# Fitting a nanobody to a DUF2384 protein

The target is a DUF2384 domain-containing protein from Actinomycetota, possibly just one domain of it.

Target sequence: MASPATAFGSITETDVRRGVPVTSVSAAAAALQLPVAEVLEWLSISPRTWVRRKQQGVLDVLEGDRVARLHRLVRRAQAILGGVAEGRTWLTTPQHALHRRTPLAVAATEVGADAVFQLLGRIEHGVFS

Starting nanobody: QVQLQESGGGLVQAGGSLRLSCAASGNISSIDAMGWYRQAPGKEREFVAGIAGGNTDYADSVKGRFTISRDNAKNTVYLQMNSLKPEDTAVYYCAAFSLGSFRHYWGQGTQVTVSS

Predicted starting complex, target first:
Amino acid sequence: MASPATAFGSITETDVRRGVPVTSVSAAAAALQLPVAEVLEWLSISPRTWVRRKQQGVLDVLEGDRVARLHRLVRRAQAILGGVAEGRTWLTTPQHALHRRTPLAVAATEVGADAVFQLLGRIEHGVFS
Amino acid sequence: QVQLQESGGGLVQAGGSLRLSCAASGNISSIDAMGWYRQAPGKEREFVAGIAGGNTDYADSVKGRFTISRDNAKNTVYLQMNSLKPEDTAVYYCAAFSLGSFRHYWGQGTQVTVSS
């Protein structure tokens, strides 16, 4: 039974917990200009699981949390580095500060994501302080 | 926030075509993906088609028959449904997703009925 809030606009916290729509994966792929298959690999979603998720229309909770983390990272990088292309390029380019790994690859874990957010914070303060 | 308004549903004979439209208004710059879902009586809502940037994706059951497209100037997403079958009968919902705010937006739905 669909909630009235879902039918008419903004989604409540309860609606978010019911499942992140599978279109969130396409949104992440577009923001990063990566194939959907590569984003699925980052999310640890196998091709077999992906077929099932599309039938269900929603991701599971852990997959949804990982997509949310990815998008927060993308938006933060865009904001600090000056735009969509700049954020995308930085996230997908090996960084010396990350031992020649890409920020996207490092951010696949929560600990790694913290390190990438800290690096972005250092870049922001070094430029504007 | 974001408001979605569907149109174009109705009654059509099997083998026919319909074109659904979904106009978005409000804070549309925050929307990363749009798409269509459907729900038949007594069944769970299922994904039909999605569009983000230049990428499209489809449920296996509609691939080759349905086409999703976007008119950026009008902030409108379309679903062209060809070769319709009785099993396509459902309420079709437009959906939009904002990754940054982690929000989903849904329209009120439009009924599509395919008679044999």

All structures here are models, and every reported effect on binding comes from calculation rather than experiment. Residues are numbered sequentially along each chain, not by an antibody scheme.

The nanobody sits on a largely helical surface. In CDR1, Asp32 and Ala33 rest against the target's Ala27. In CDR2, Ala52 meets target Ser26, and Asp57 forms a salt bridge with target Lys54. CDR3 places Phe97 on the target's Ser24, Leu99 on His71, Phe102 on Val20 and Ala68, and His104 on Pro21, while Tyr105 lies near the target's N-terminus. Framework residues, including Tyr37 and Phe47, also take part.

Each variant is built from and compared with the current lead, initially this design.

## CDR2 and the surface around target Ser26

N55D brings a large predicted loss. Asn55 only grazes the target's Ala29 and Leu34, and with aspartate the model finds no reliable binding arrangement. So light a contact does little to explain so large an effect.

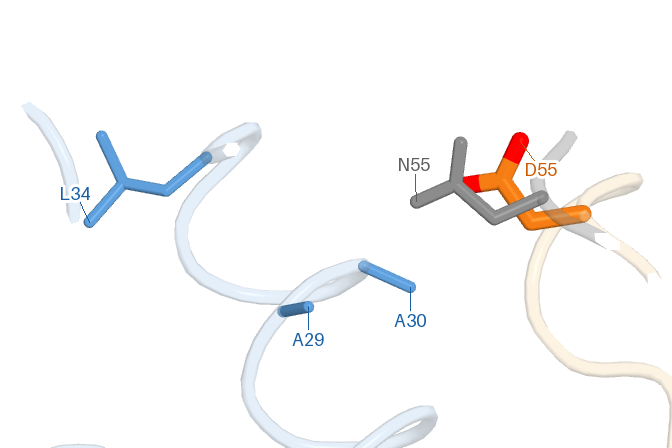
N55D beside target Ala29, Ala30 and Leu34, with the old side chain gray, the new one orange and target residues blue. Here and below, any dashes link polar atoms that lie close in one sampled model; some don't hold up in repeat predictions, and the text doesn't count them.

A52Q with F97D comes out far behind in the prediction. The original residues lie against target Ser26 and Ser24, respectively, and the variant cannot be placed with confidence. Glutamine may crowd a space that suits alanine, or aspartate may bury an unpaired charge, but the effects cannot be separated.

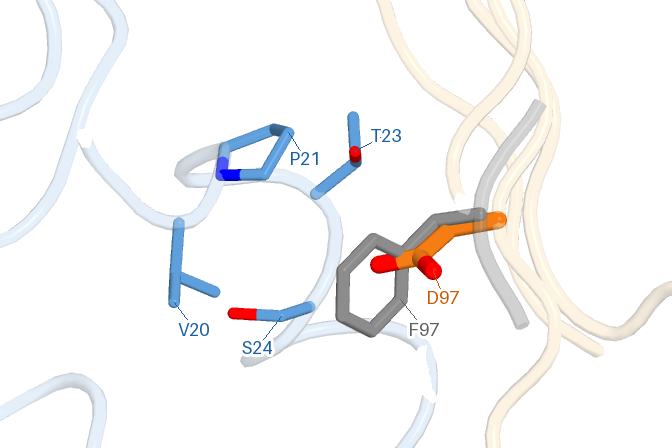
F97D, laid onto the earlier design's pose, with target Val20, Pro21, Thr23 and Ser24.

## CDR3 and CDR1 against the target's helices

With L99F, computed binding goes up sharply. Leucine packs only against target His71, whereas phenylalanine also reaches Ala27, Ala28, Ala31, Leu70 and Val74. The broad ring probably fills a mostly nonpolar hollow between the helices, where the small alanines leave it room. This variant becomes the current lead.

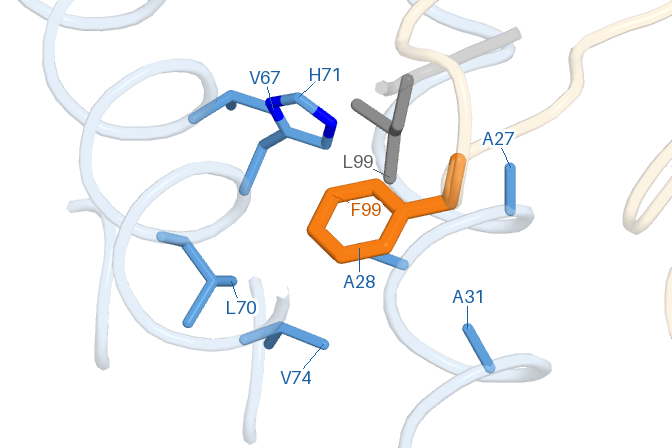
L99F among target Ala27, Ala28, Ala31, Val67, Leu70, His71 and Val74.

F102N is predicted to be strongly deleterious. In the lead, Phe102 covers the target's Val20, Val67, Ala68 and His71, and with asparagine the docking becomes uncertain. A short polar amide is likely a poor cover for this largely hydrophobic patch.

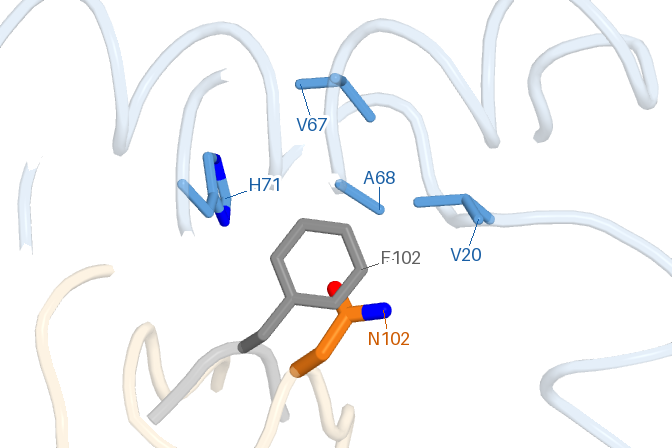
F102N with target Val20, Val67, Ala68 and His71.

D32P gives a large predicted loss. Asp32 leans on target Ala27, and the proline variant has no dependable modelled fit. Proline restricts the backbone and lacks an amide hydrogen, so it may distort CDR1, although the contact alone does not reveal the cause.

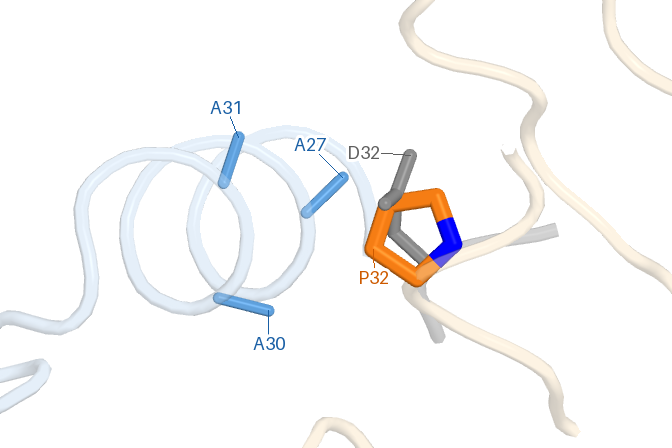
D32P near target Ala27, Ala30 and Ala31.

F97K sends computed binding far down. The lead's Phe97 lies across target Pro21, Thr23, Ser24 and Ala27, while lysine leaves the nanobody's position unresolved. None of these neighbours offers a countercharge, which may make burying lysine costly.

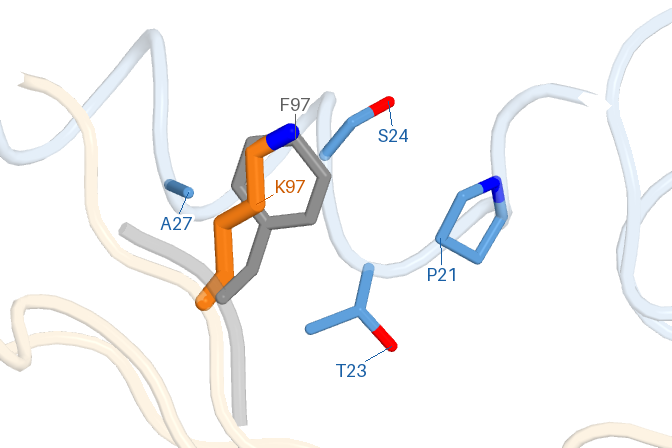
F97K, laid onto the earlier design's pose, with target Pro21, Thr23, Ser24 and Ala27.

Combining F97W and Y105Q also falls far behind in the prediction, and no trustworthy complex emerges. Tryptophan is aromatic but may be too bulky for the site of Phe97. Tyr105 has no stable target contact in this lead, yet it could support the loop, so either mutation may be responsible.

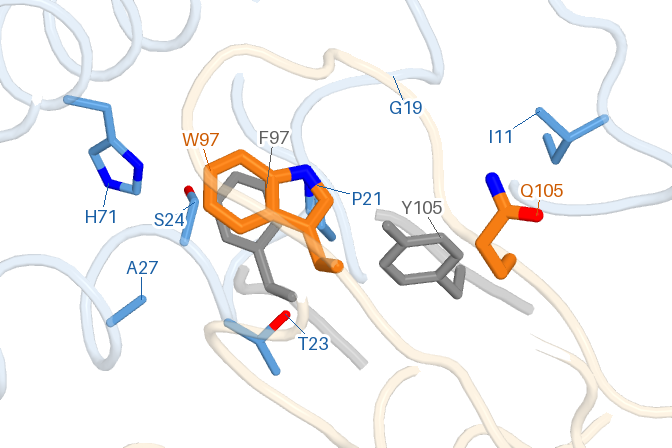
F97W and Y105Q with target Ile11, Gly19, Pro21, Thr23, Ser24, Ala27 and His71.

For F97I, the predicted loss is large. Isoleucine touches the same target residues as phenylalanine, but the nanobody shifts: its His104 picks up target Val20, and its Phe102 loses target Val67. A branched side chain apparently seats the loop differently from a flat ring. Keeping the same neighbours does not guarantee the same fit.

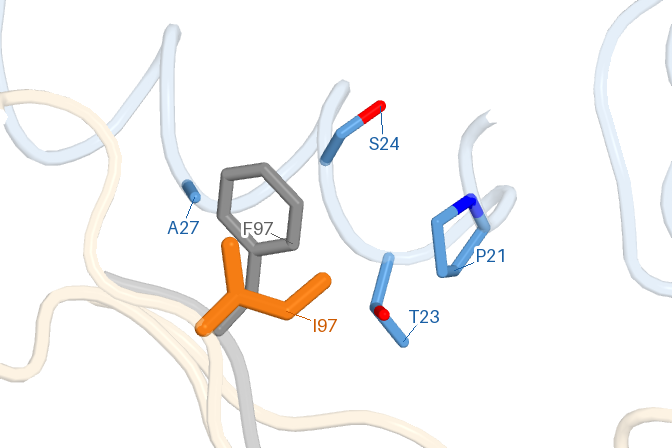
F97I against target Pro21, Thr23, Ser24 and Ala27.

F99P with Y105N is predicted to be highly deleterious. The variant removes the ring lodged between the target's helices, along with a tyrosine that makes no lasting contact, and its placement is unreliable. Lost packing and a constrained CDR3 backbone are plausible causes, though the proline is not tested alone.

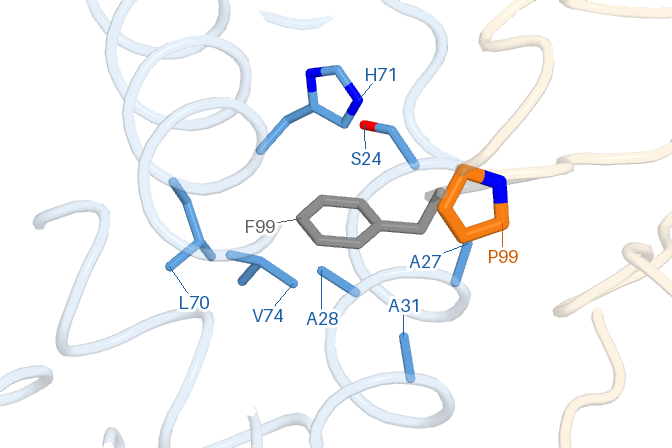
F99P, laid onto the earlier design's pose, with target Ser24, Ala27, Ala28, Ala31, Leu70, His71 and Val74.

Computed binding drops steeply with F97I and F102Q together. The rings covering the target's Pro21 and Val20 patches are both gone, and the model settles on no clear arrangement. F97I is already costly alone, so the share due to glutamine is unknown.

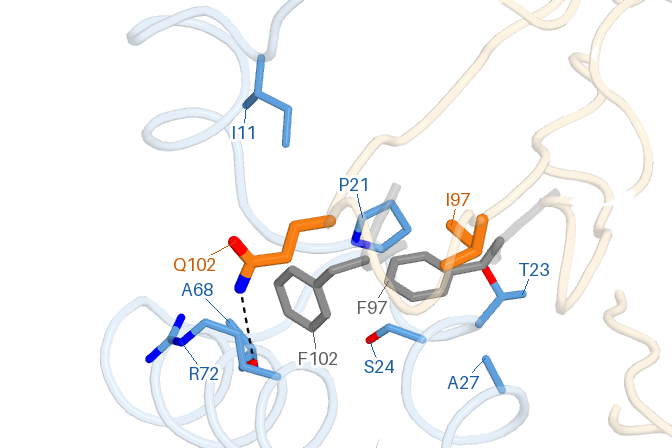
F97I and F102Q with target Ile11, Pro21, Thr23, Ser24, Ala27, Ala68 and Arg72.

## Around target Lys54 and Ala27

D57G with Y58A produces a large predicted loss. In the lead, Asp57 hydrogen-bonds to target Trp50 and both packs and pairs its charge with Lys54, while Tyr58 makes a backbone hydrogen bond to that lysine. The variant lacks a convincing bound structure. Losing the carboxylate is a likely cause, but Tyr58's ring may also help hold CDR2 in shape.

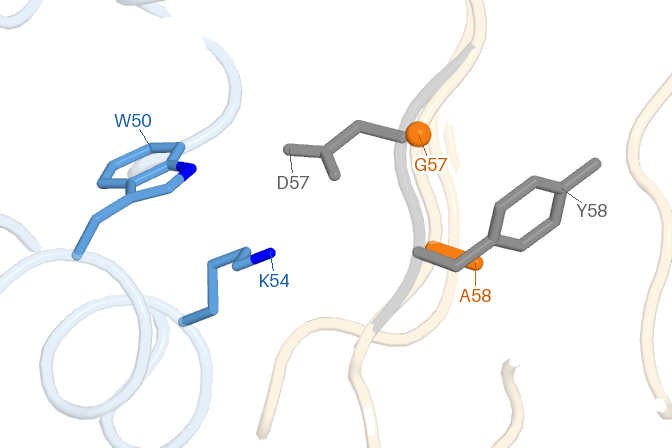
D57G and Y58A, laid onto the earlier design's pose, with target Trp50 and Lys54.

F97L comes out far behind in the prediction. Leucine is hydrophobic, yet the packing of Phe97 along target Pro21, Thr23, Ser24 and Ala27 gives way to an uncertain complex. Together with the isoleucine result, this suggests that the site needs the ring's shape as well as its nonpolar character.

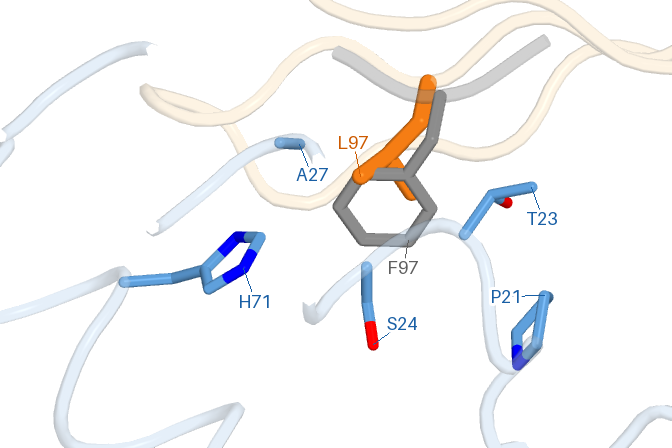
F97L with target Pro21, Thr23, Ser24, Ala27 and His71.

Pairing D32S with F102I lowers computed binding greatly. The mutations alter the contact with target Ala27 and the cover over Val20, Val67, Ala68 and His71, and the model cannot position the variant reliably. Isoleucine may span that patch poorly, but the serine could contribute too.

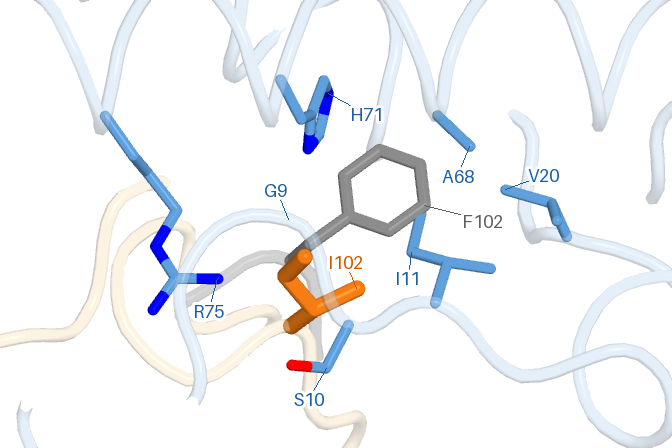
F102I with target Gly9, Ser10, Ile11, Val20, Ala68, His71 and Arg75.

A33S with N55D comes out ahead in the prediction. Ser33 keeps alanine's packing on target Ala27 and adds a hydrogen bond to target Ser26, while position 55 has no consistent contact before or after. The new hydroxyl is a plausible source of the gain, but A33S is never tested alone. N55D fared badly in the starting design, so its effect seems to depend on context. Both mutations pass into the current lead.

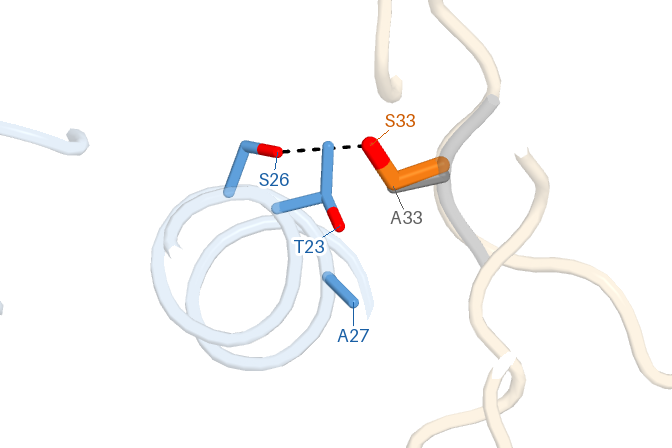
A33S beside target Thr23, Ser26 and Ala27.

## CDR3 beside target Pro21 and Thr23

H104Q is predicted to be beneficial and joins the current lead. Like histidine, glutamine packs on target Pro21 and hydrogen-bonds to Thr23. Elsewhere, the nanobody's Ser33 gains packing on target Ser26, and its Phe47 loses touch with target Thr23. The flexible amide may allow better seating, though the contacts give no clear explanation.

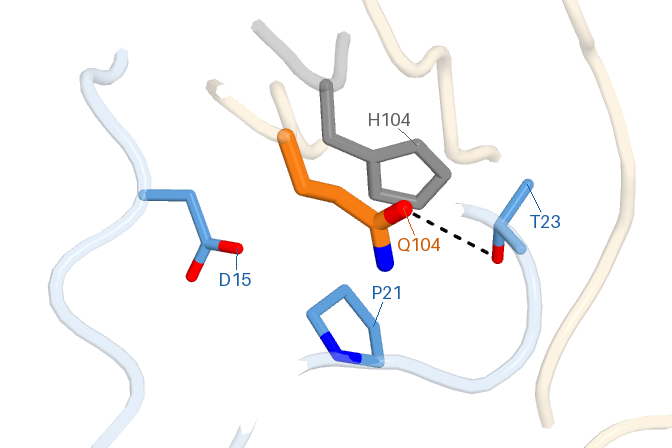
H104Q with target Asp15, Pro21 and Thr23.

With Q104M, computed binding goes down markedly. Methionine touches target Pro21 and Thr23 but gives up the hydrogen bond, and the nanobody's Ser33 loses its packing on target Ser26. Since histidine and glutamine both make the bond to Thr23, a polar partner here probably matters.

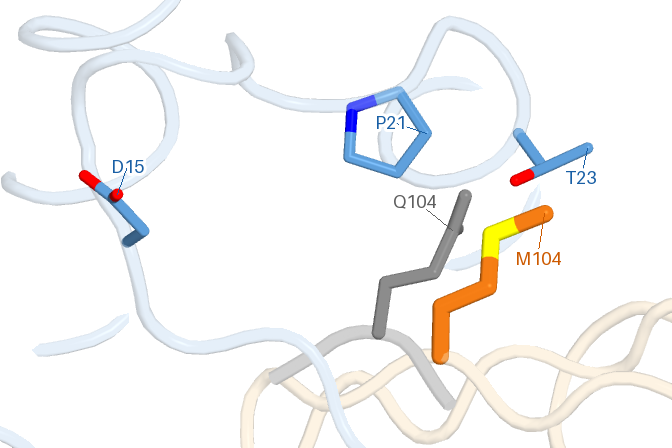
Q104M with target Asp15, Pro21 and Thr23.

## The whole interface

The best design carries A33S, N55D, L99F and H104Q. It is far ahead of the start in predicted binding, and its interface is modelled with confidence.

Final nanobody: QVQLQESGGGLVQAGGSLRLSCAASGNISSIDSMGWYRQAPGKEREFVAGIAGGDTDYADSVKGRFTISRDNAKNTVYLQMNSLKPEDTAVYYCAAFSFGSFRQYWGQGTQVTVSS

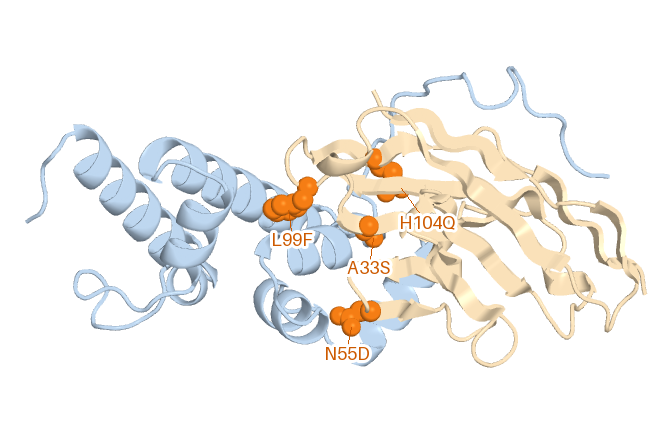
The final complex, with the target pale blue, the nanobody pale orange and side chains that differ from the start as orange spheres.

## What this target wants from a binder

The predictions favor phenylalanine at three CDR3 positions: 97 over the target's Pro21, Thr23, Ser24 and Ala27, 99 in the hollow between its helices, and 102 on the patch around Val20 and Ala68.

Around these rings, they favor well-placed polar groups: glutamine at 104 for target Thr23 and, less certainly, serine at 33 for target Ser26 and aspartate at 57 for Trp50 and Lys54. Asp55 comes along without evidence of a benefit of its own. The modelled framework also contributes, with Tyr37 on target Thr23, Phe47 on Val22 and Lys54, and Trp106 on Asp15, though none of these is varied.

The predictions argue against charged or aliphatic side chains at 97, a small polar residue at 102, proline at 32, methionine at 104, and stripping the side chains from 57 and 58 together.